The target was 7,8-dihydroneopterin aldolase from Mesangiospermae.

Target sequence: MDDEEIVKGDKLILRGLMFHGFHGVKPEERKLGQKFLVEVDAWLDLRAAGKSDNLVDSVSYTDIYRRIVKDIMEGPPQNLLESVAHLIASTTLTKFPQISAVRVKVGKPHVSVPGPVDYLGVEILRKRSDVQQ

Starting nanobody, numbered sequentially along the chain: QVQLQESGGGLVQAGGSLRLSCAASGSSVSTYFVGWYRQAPGKQRELVAVIYGGATSYADSVKGRFTISRDNAKNTVYLQMDSLRPEDTAVYYCNADLLGDGGPEYWGQGTQVTVSS

Folding the sequences together gives this model.
């Protein structure tokens, strides 16, 4: 399945998630920390939940936020944003079998660069592996 | 309240097998997300397997090698670990997580798995 097919379906949207964290390889990043911005898209079929009005037919984006994103962003530090984003995506896919793909964006809004740059980061897309049926 | 007790860890040769058990007491965990996490030295905890209702899910790193299962009568969740590799060496933790806002989350104390070459 190519990336265009993945992004065409129903999804949960998490935007504007802000955390203080200690991710990075530099000693000052590990000791002082910095702010991180996170976005998550989680694809799953929302038709059943839309008809039933029951959370059991969906996935709570509050659980993704509280149990996955917050725990990882405020938890033990990782060296690379790529690793942070991957851990968020892989944990989401593993914990919630109903989710078929996850897009994670993690950035540093306070990067020390000249000019009007206010955001540098990574964005990844991970889909559920289908090696067993 | 729920208490979780892991057992079944130990030292095993690469290619070997272990079965971990997570015995829950206090209340049934049949309505909980029950998962196995692992944490190697210097790394963050990684969710490797979860069971919820009749559904199971695995991290890519363990697919085809690990199997999670549940015995509701014993209020126990198992992790069968086959074809073990040195990189599977970690402390393995059982986690029970009730879904929804305000739902409680419980952790066991962990069991060490060491895979030697």
């Amino acid at each position: 399945m190519d990336d265009e097919e993945i992004v065409k379906g129903d999804k949960l949207i998490l935007r504007g998630l802000m955390f203080h964290g200690f991710h990075g390889v530099k000693p000052e990043e590990r000791k002082l920390g910095q702010k991180f911005l996170v976005e998550v898209d989680a694809w799953l079929d929302l038709r059943a939940a839309g008809k039933s009005d029951n959370l059991v037919d969906s996935v709570s984006y509050t659980d993704i936020y509280r149990r996955i994103v917050k725990d990882i962003m405020e938890g033990p530090p990782q060296n690379l944003l790529e690793s942070v984003a991957h851990l968020i995506a892989s944990t989401t896919l593993t914990k919630f079998p109903q989710i078929s793909a996850v897009r994670v964006k993690v950035g540093k809004p306070h990067v020390s660069v000249p000019g009007p740059v206010d955001y540098l980061g990574v964005e990844i897309l991970r889909k559920r592996s289908d090696v067993q049926q | 309240q729920v208490q979780l007790q892991e057992s079944g860890g130990g030292l095993v040769q690469a290619g070997g097998s272990l079965r971990l058990s997570c015995a829950a007491s206090g209340s049934s965990v049949s309505t909980y997300f029950v998962g196995w996490y692992r944490q190697a030295p210097g790394k963050q905890r990684e969710l490797v397997a979860v069971i919820y209702g009749g559904a199971t899910s695995y991290a890519d790193s363990v697919k085809g090698r690990f199997t999670i299962s549940r015995d509701n009568a014993k209020n126990t969740v198992y992790l069968q670990m086959d074809s073990l590799r040195p990189e599977d060496t970690a402390v393995y933790y059982c986690n029970a997580d009730l879904l929804g806002d305000g739902g409680p989350e419980y952790w066991g104390q962990g069991t060490q798995v060491t895979v030697s070459s």

All structures and changes in binding described here were computed, and none was measured.

Here p.Thr56Ile/p.Asp97Asn sharply lowered predicted binding relative to the starting design, the first running best. The binder's Thr56, in CDR2, had made no lasting contact, whereas its Asp97, in CDR3, had lain against target Arg67 and formed salt bridges with Arg67 and Lys95. The variant could not be placed reliably on the target. Losing the negative charge was a plausible cause, although the mutations were not separated.

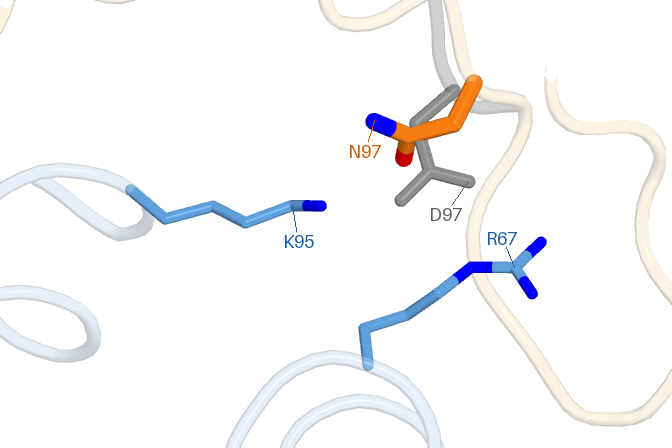
The p.Asp97Asn site with target Arg67 and Lys95, overlaid on the earlier pose, with the old side chain gray, the new one orange and target residues blue. The close-ups each come from a single predicted structure, whose polar contacts are dashed; the text goes by what most predictions agree on, which may be fewer bonds.

Carrying p.Gly100Asp, the binder formed a predicted interaction with the target that roughly matched that of the running best. Gly100, in CDR3, had hydrogen-bonded through its backbone to target Asp63 and Arg66, while the aspartate kept no steady contact. Those bonds therefore seemed dispensable, but the mutation offered no advantage and was not kept.

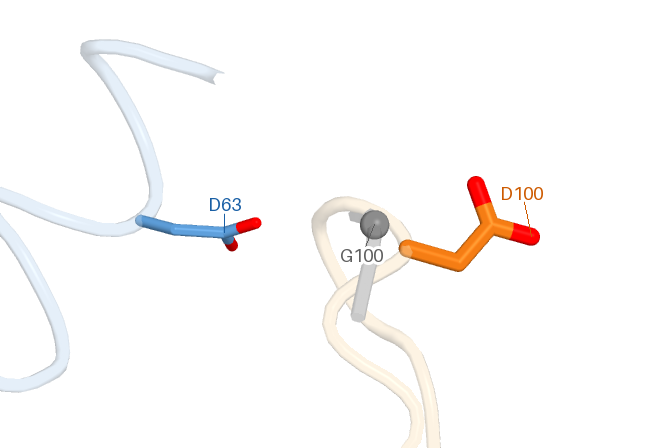
The p.Gly100Asp site with target Asp63.

All told, the p.Asp97Glu variant was predicted to bind the target far more weakly. Glutamate preserved the charge that had paired with target Arg67 and Lys95, yet no dependable pose emerged. Charge alone was apparently insufficient: the extra methylene may have carried the carboxylate beyond the spot where it could serve both partners.

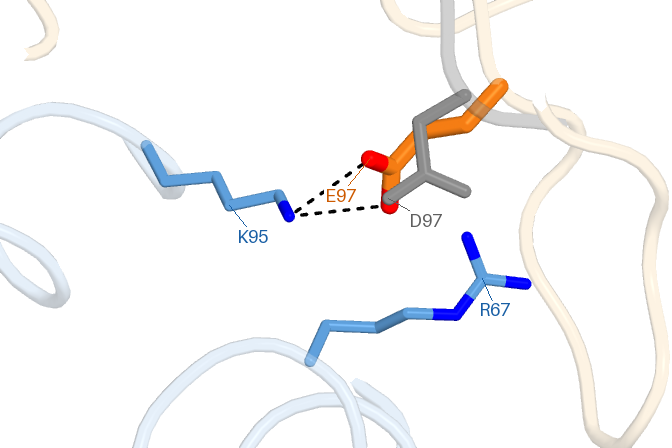
The p.Asp97Glu site with target Arg67 and Lys95.

Variant p.Phe33Gln/p.Gly100His, modelled against the target, showed a large gain in affinity. In CDR1, Phe33 had rested on target Phe96, whereas Gln33 hydrogen-bonded to target Lys95, including its backbone. In CDR3, His100 kept the backbone bond to target Asp63, gave up the one to Arg66, and added packing against Leu55 and Val56. Better polar pairing and the covering of a hydrophobic patch could each have helped, and their shares were unknown. This variant became the running best.

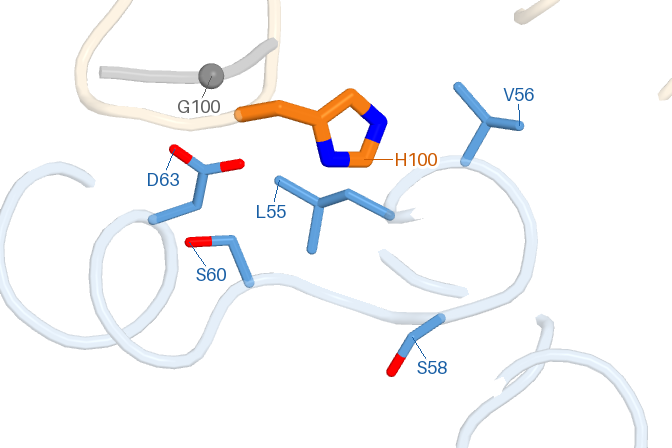
The p.Gly100His site with target Leu55, Val56, Ser58, Ser60 and Asp63.

Predicted binding after p.Ser57Tyr/p.Glu105Tyr was much weaker. The binder's Ser57, in CDR2, had hydrogen-bonded to the backbone of target Thr94 and sat against Pro97. Its Glu105, in CDR3, had packed and formed a salt bridge with target Arg67. With tyrosine at both positions, the model found no convincing arrangement. A ring may have been too large for the serine's place near the target backbone, but either mutation could have contributed.

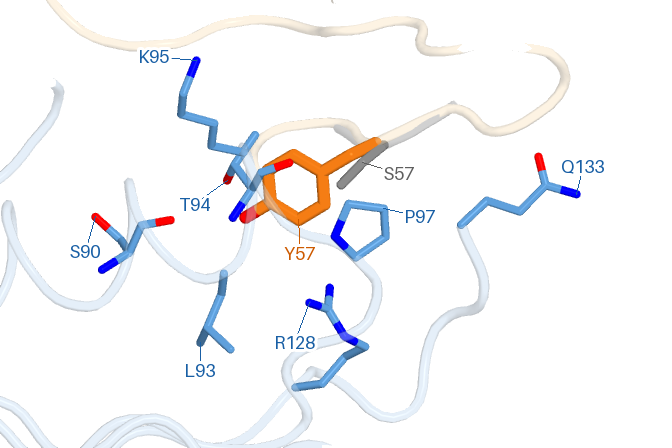
The p.Ser57Tyr site, overlaid on the earlier pose, with target residues including Leu93, Thr94, Lys95 and Pro97.

The likely effect of p.Ala59Arg was that binding got weaker. Ala59, in CDR2, had only grazed target Thr94, and arginine did no more. The long, charged side chain gained no partner, and the contacts did not explain the loss.

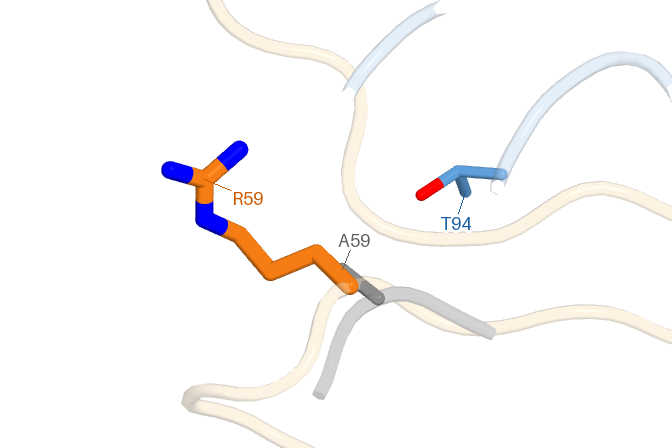
The p.Ala59Arg site with target Thr94.

Here p.Gln33Leu/p.Leu98Glu greatly reduced predicted binding. The binder's Leu33 still lay against target Lys95 but could not reproduce the glutamine's hydrogen bonds. In CDR3, Leu98 had lacked a steady contact, and Glu98 merely brushed target Arg67 without forming a salt bridge. Framework Gln44 also lost its packing against target Gly75. The result was consistent with a need for polar bonding at position 33, though it did not isolate that effect.

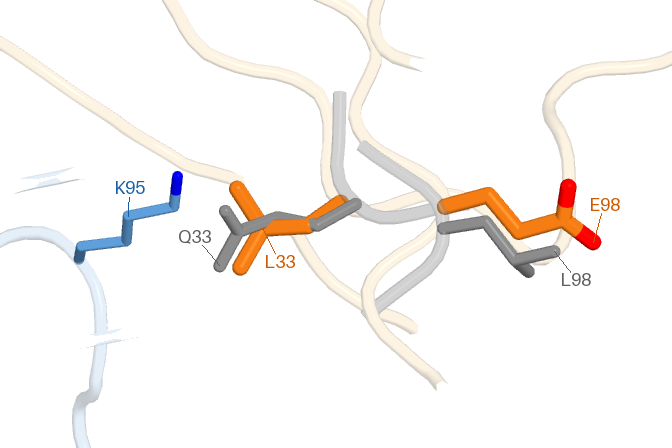
The p.Gln33Leu/p.Leu98Glu mutations with target Lys95.

Carrying p.Leu99Tyr, the binder was expected to interact with the target far more weakly than the running best did. Leu99, in CDR3, had packed against target Phe96, and the tyrosine variant had no trustworthy pose. Although aromatic rings can pair well, this site probably suited a compact aliphatic group better than a longer, rigid ring tipped with a hydroxyl.

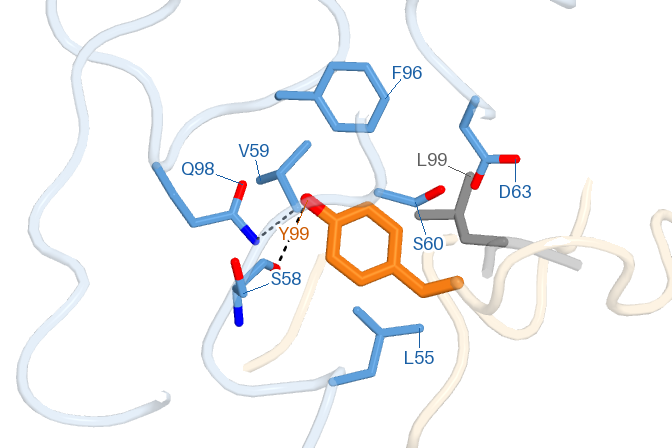
The p.Leu99Tyr site with target residues including Leu55, Asp63, Phe96 and Gln98.

All told, the p.Ser57Ala/p.Leu98Val variant bound the target more weakly in the model. The binder's Ala57 stayed against target Pro97 but, lacking a hydroxyl, lost the hydrogen bond to the Thr94 backbone. Position 98 made no steady contact as either leucine or valine. The missing bond was the more visible explanation, although valine might also have altered the shape of CDR3.

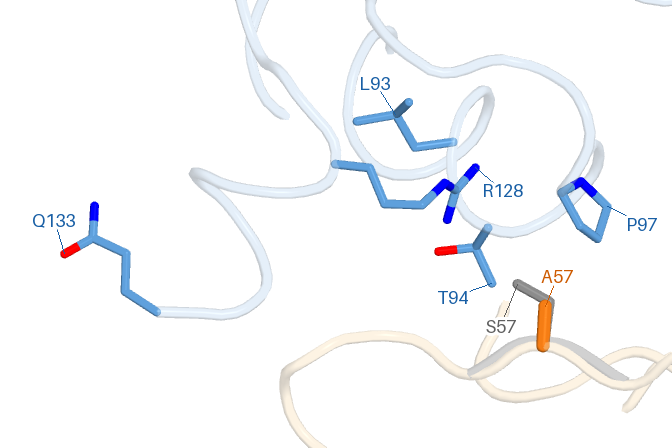
The p.Ser57Ala site with target residues including Leu93, Thr94 and Pro97.

Variant p.Asp97Leu, assessed against the target, showed a large predicted loss in affinity. Leucine offered no charge to pair with target Arg67 and Lys95, and the binder's placement became uncertain. Together with the asparagine and glutamate results, this suggested that position 97 needed both a negative charge and the short reach of aspartate.

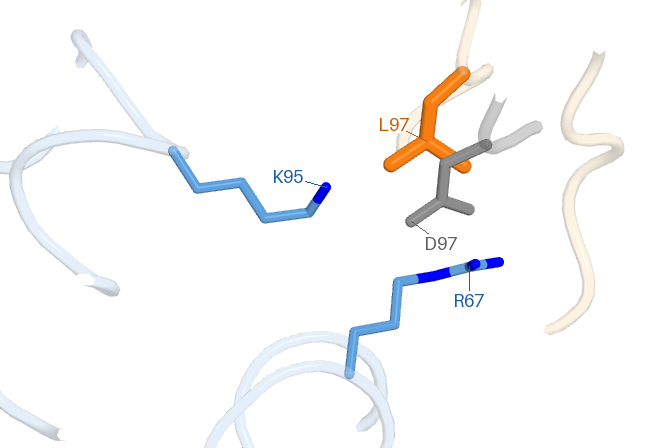
The p.Asp97Leu site with target Arg67 and Lys95.

Computed binding after p.Leu99Thr was weaker. The binder's threonine lost the leucine's packing against target Phe96 and made only glancing contact with Asp63 and Lys95. It was probably too short and polar to cover the ring. With tyrosine also disfavored, the site appeared to call for a hydrophobic side chain of intermediate size.

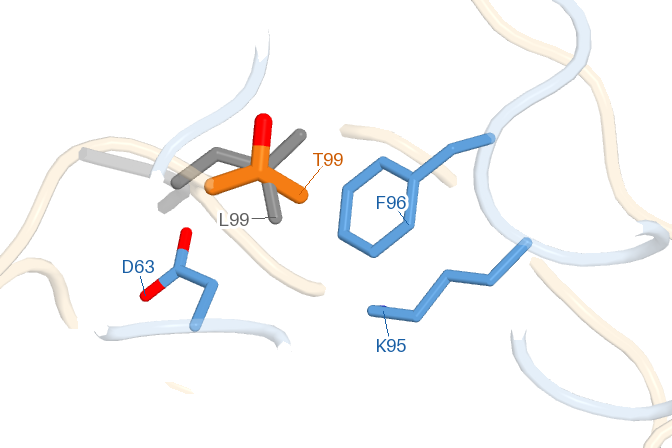
The p.Leu99Thr site with target Asp63, Lys95 and Phe96.

The likely effect of p.Val50Thr was that binding got much weaker. Val50, in CDR2, had packed against target Lys95, whereas threonine hardly reached Thr94 or Lys95. The binder's Ser57 also lost its packing against target Pro97, while framework Lys63 picked up contacts with target Gln132 and Gln133. Swapping a methyl for a hydroxyl may have spoiled a nonpolar contact with the lysine's hydrocarbon stem and shifted the binder.

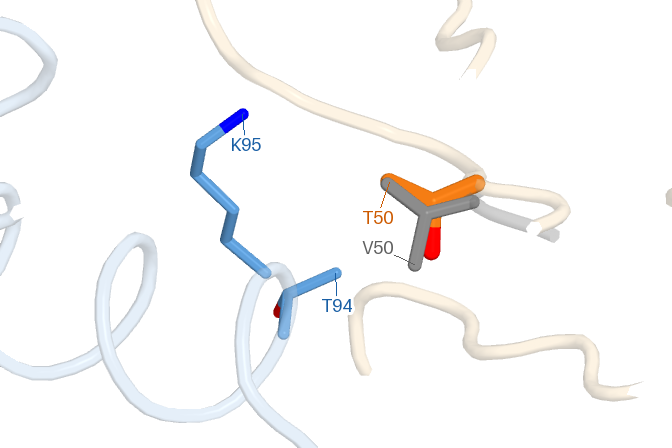
The p.Val50Thr site with target Thr94 and Lys95.

Here p.Gln33Glu lowered predicted binding by a wide margin. A glutamate might have been expected to pair with target Lys95, but no reliable complex was obtained. The binder's Gln33 had bonded to that residue's backbone, and its amide can donate a hydrogen bond, which a carboxylate cannot. That ability, also absent from leucine, may have been what the position required.

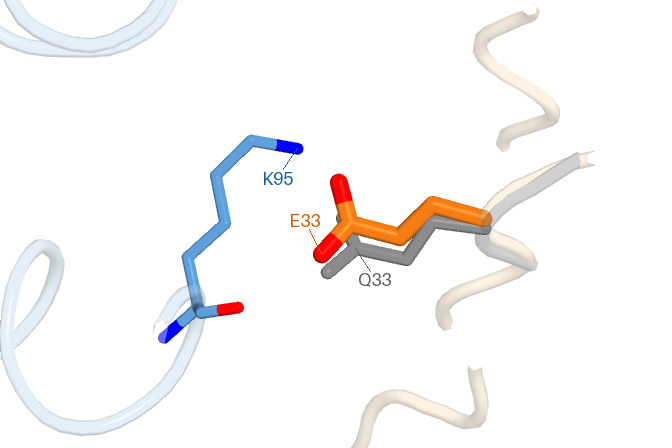
The p.Gln33Glu site with target Lys95, overlaid on the earlier pose.

Carrying p.Gly103Leu, the binder formed a modelled interaction with the target that was much weaker than that of the running best. This CDR3 position kept its backbone hydrogen bond to target Arg67, so the contacts did not account for the drop. Glycine may have allowed a loop conformation that leucine strained.

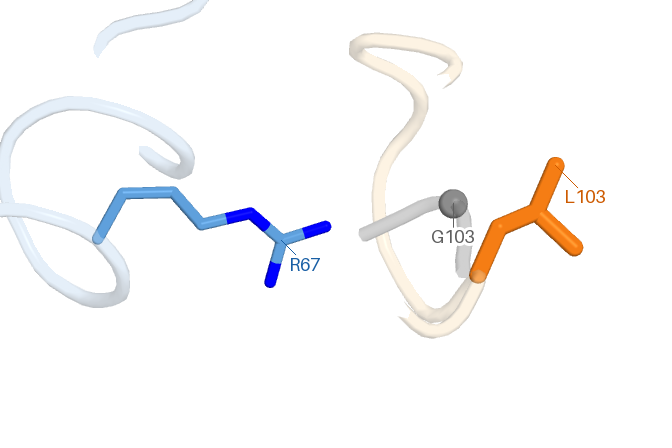
The p.Gly103Leu site with target Arg67.

All told, the p.Thr56Ile/p.Ser57Asn variant was predicted to bind the target much more weakly. The binder's Asn57 kept the serine's contacts with the target's Thr94 backbone and Pro97, added a hydrogen bond to the Leu93 backbone, and packed against Thr94. Ile56, like the threonine before it, made no lasting contact. The richer contacts thus gave no explanation for the loss. The isoleucine had appeared in an earlier weakened variant too, but was never tested alone.

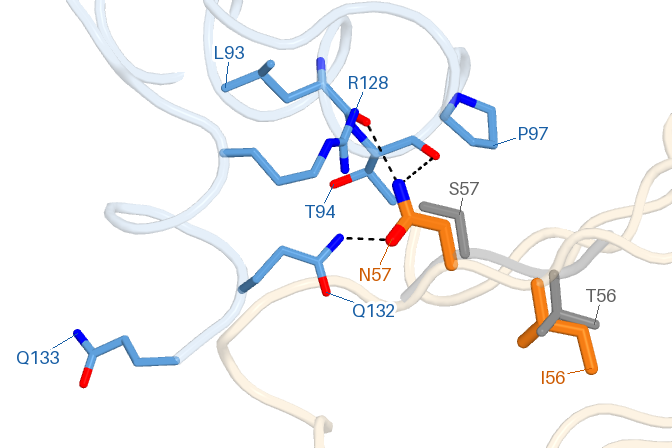
The p.Thr56Ile/p.Ser57Asn mutations with target residues including Leu93, Thr94 and Pro97.

Variant p.Ser57Trp, modelled against the target, showed a steep loss in affinity. Where the binder's serine had fitted against target Pro97 and bonded to the Thr94 backbone, tryptophan left the complex without a credible pose. As a lone mutation, it supported the inference drawn from tyrosine that the site had little room for a ring.

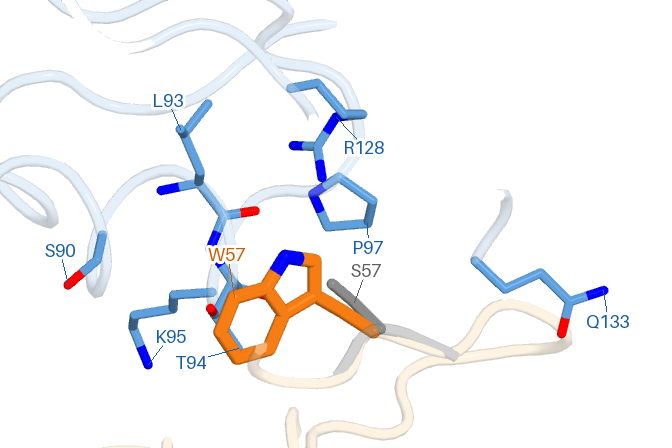
The p.Ser57Trp site, overlaid on the earlier pose, with target residues including Leu93, Thr94, Lys95 and Pro97.

Predicted binding after p.Glu105Leu was stronger. The binder's leucine gave up the salt bridge with target Arg67 but still packed against it. Since the binder's Asp97 already paired with that arginine, further charge may have been worth less than nonpolar contact along its stem, especially as burying a carboxylate costs hydration. The earlier tyrosine here had come with a mutation at position 57, so it did not show whether other hydrophobic groups would serve. The leucine was carried forward into the running best.

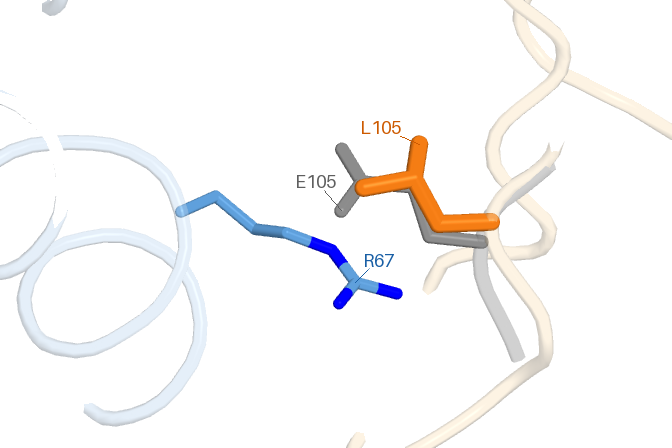
The p.Glu105Leu site with target Arg67.

The likely effect of p.Asp101Arg/p.Leu105Glu was that binding got weaker. In the running best, CDR3 Asp101 had hydrogen-bonded to target Ser60 and Thr62, whereas Arg101 found no steady partner, even with the acidic target Asp63 nearby. Glu105 restored the salt bridge to target Arg67 but undid the previous improvement. That reversal could have explained the loss by itself, leaving the cost of the arginine uncertain.

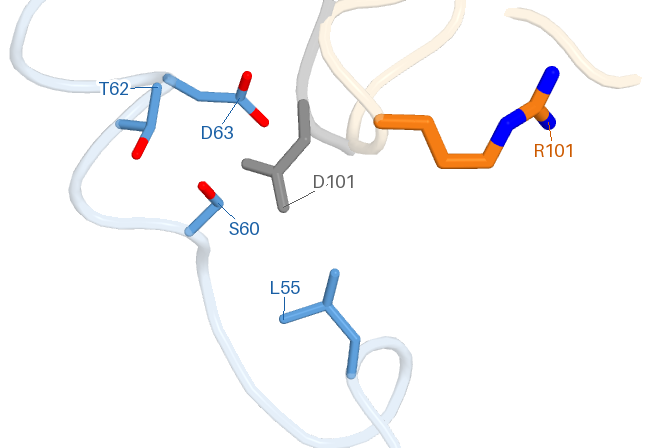
The p.Asp101Arg site with target Leu55, Ser60, Thr62 and Asp63.

The best design overall was p.Phe33Gln/p.Gly100His/p.Glu105Leu. It was predicted to bind far more strongly than the starting nanobody, with moderate confidence in the modelled interface.

Final sequence: QVQLQESGGGLVQAGGSLRLSCAASGSSVSTYQVGWYRQAPGKQRELVAVIYGGATSYADSVKGRFTISRDNAKNTVYLQMDSLRPEDTAVYYCNADLLHDGGPLYWGQGTQVTVSS

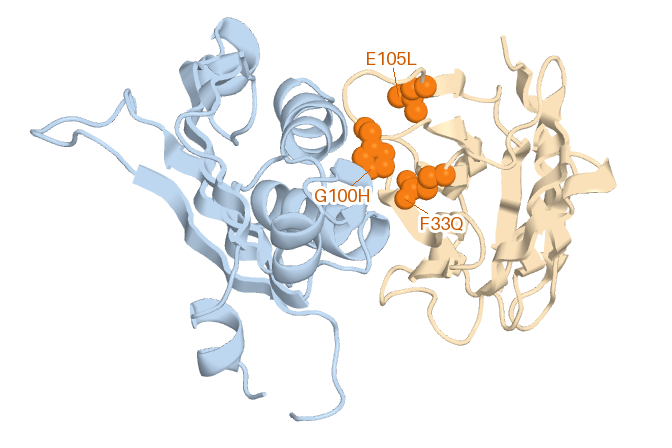
The whole final complex, with the target pale blue, the binder pale orange and the side chains that differ from the start shown as orange spheres.

The predictions favored a binder that fitted closely around target Arg67 and the stretch from Thr94 to Pro97. On the binder, that meant a short acidic side chain, Asp97, pairing with target Arg67 and Lys95, and a neutral amide, Gln33, bonding to Lys95. It also meant aliphatic side chains of the right size: Val50 against target Lys95, Leu99 against Phe96 and Leu105 against Arg67. Small residues were preferred at positions 57 and 103, with serine bonding to the target's Thr94 backbone and glycine perhaps preserving the CDR3 conformation.

The favored design also set His100 against target Leu55 and Val56 and bonded Asp101 to target Ser60 and Thr62, although neither contribution was isolated. Framework Gln44, by target Ile72, Gly75, Pro76 and Leu87, and framework Leu47, by target Thr91, Thr94 and Lys95, extended the interface but were never varied.

The predictions argued against replacing the binder's Asp97, placing aromatic rings at positions 57 or 99, putting polar threonine at 50 or 99, or adding bulk at 59 or 103. They also discouraged adding charge simply because an opposite charge lay nearby: at positions 33 and 105, a neutral side chain was favored over glutamate even beside a basic target residue.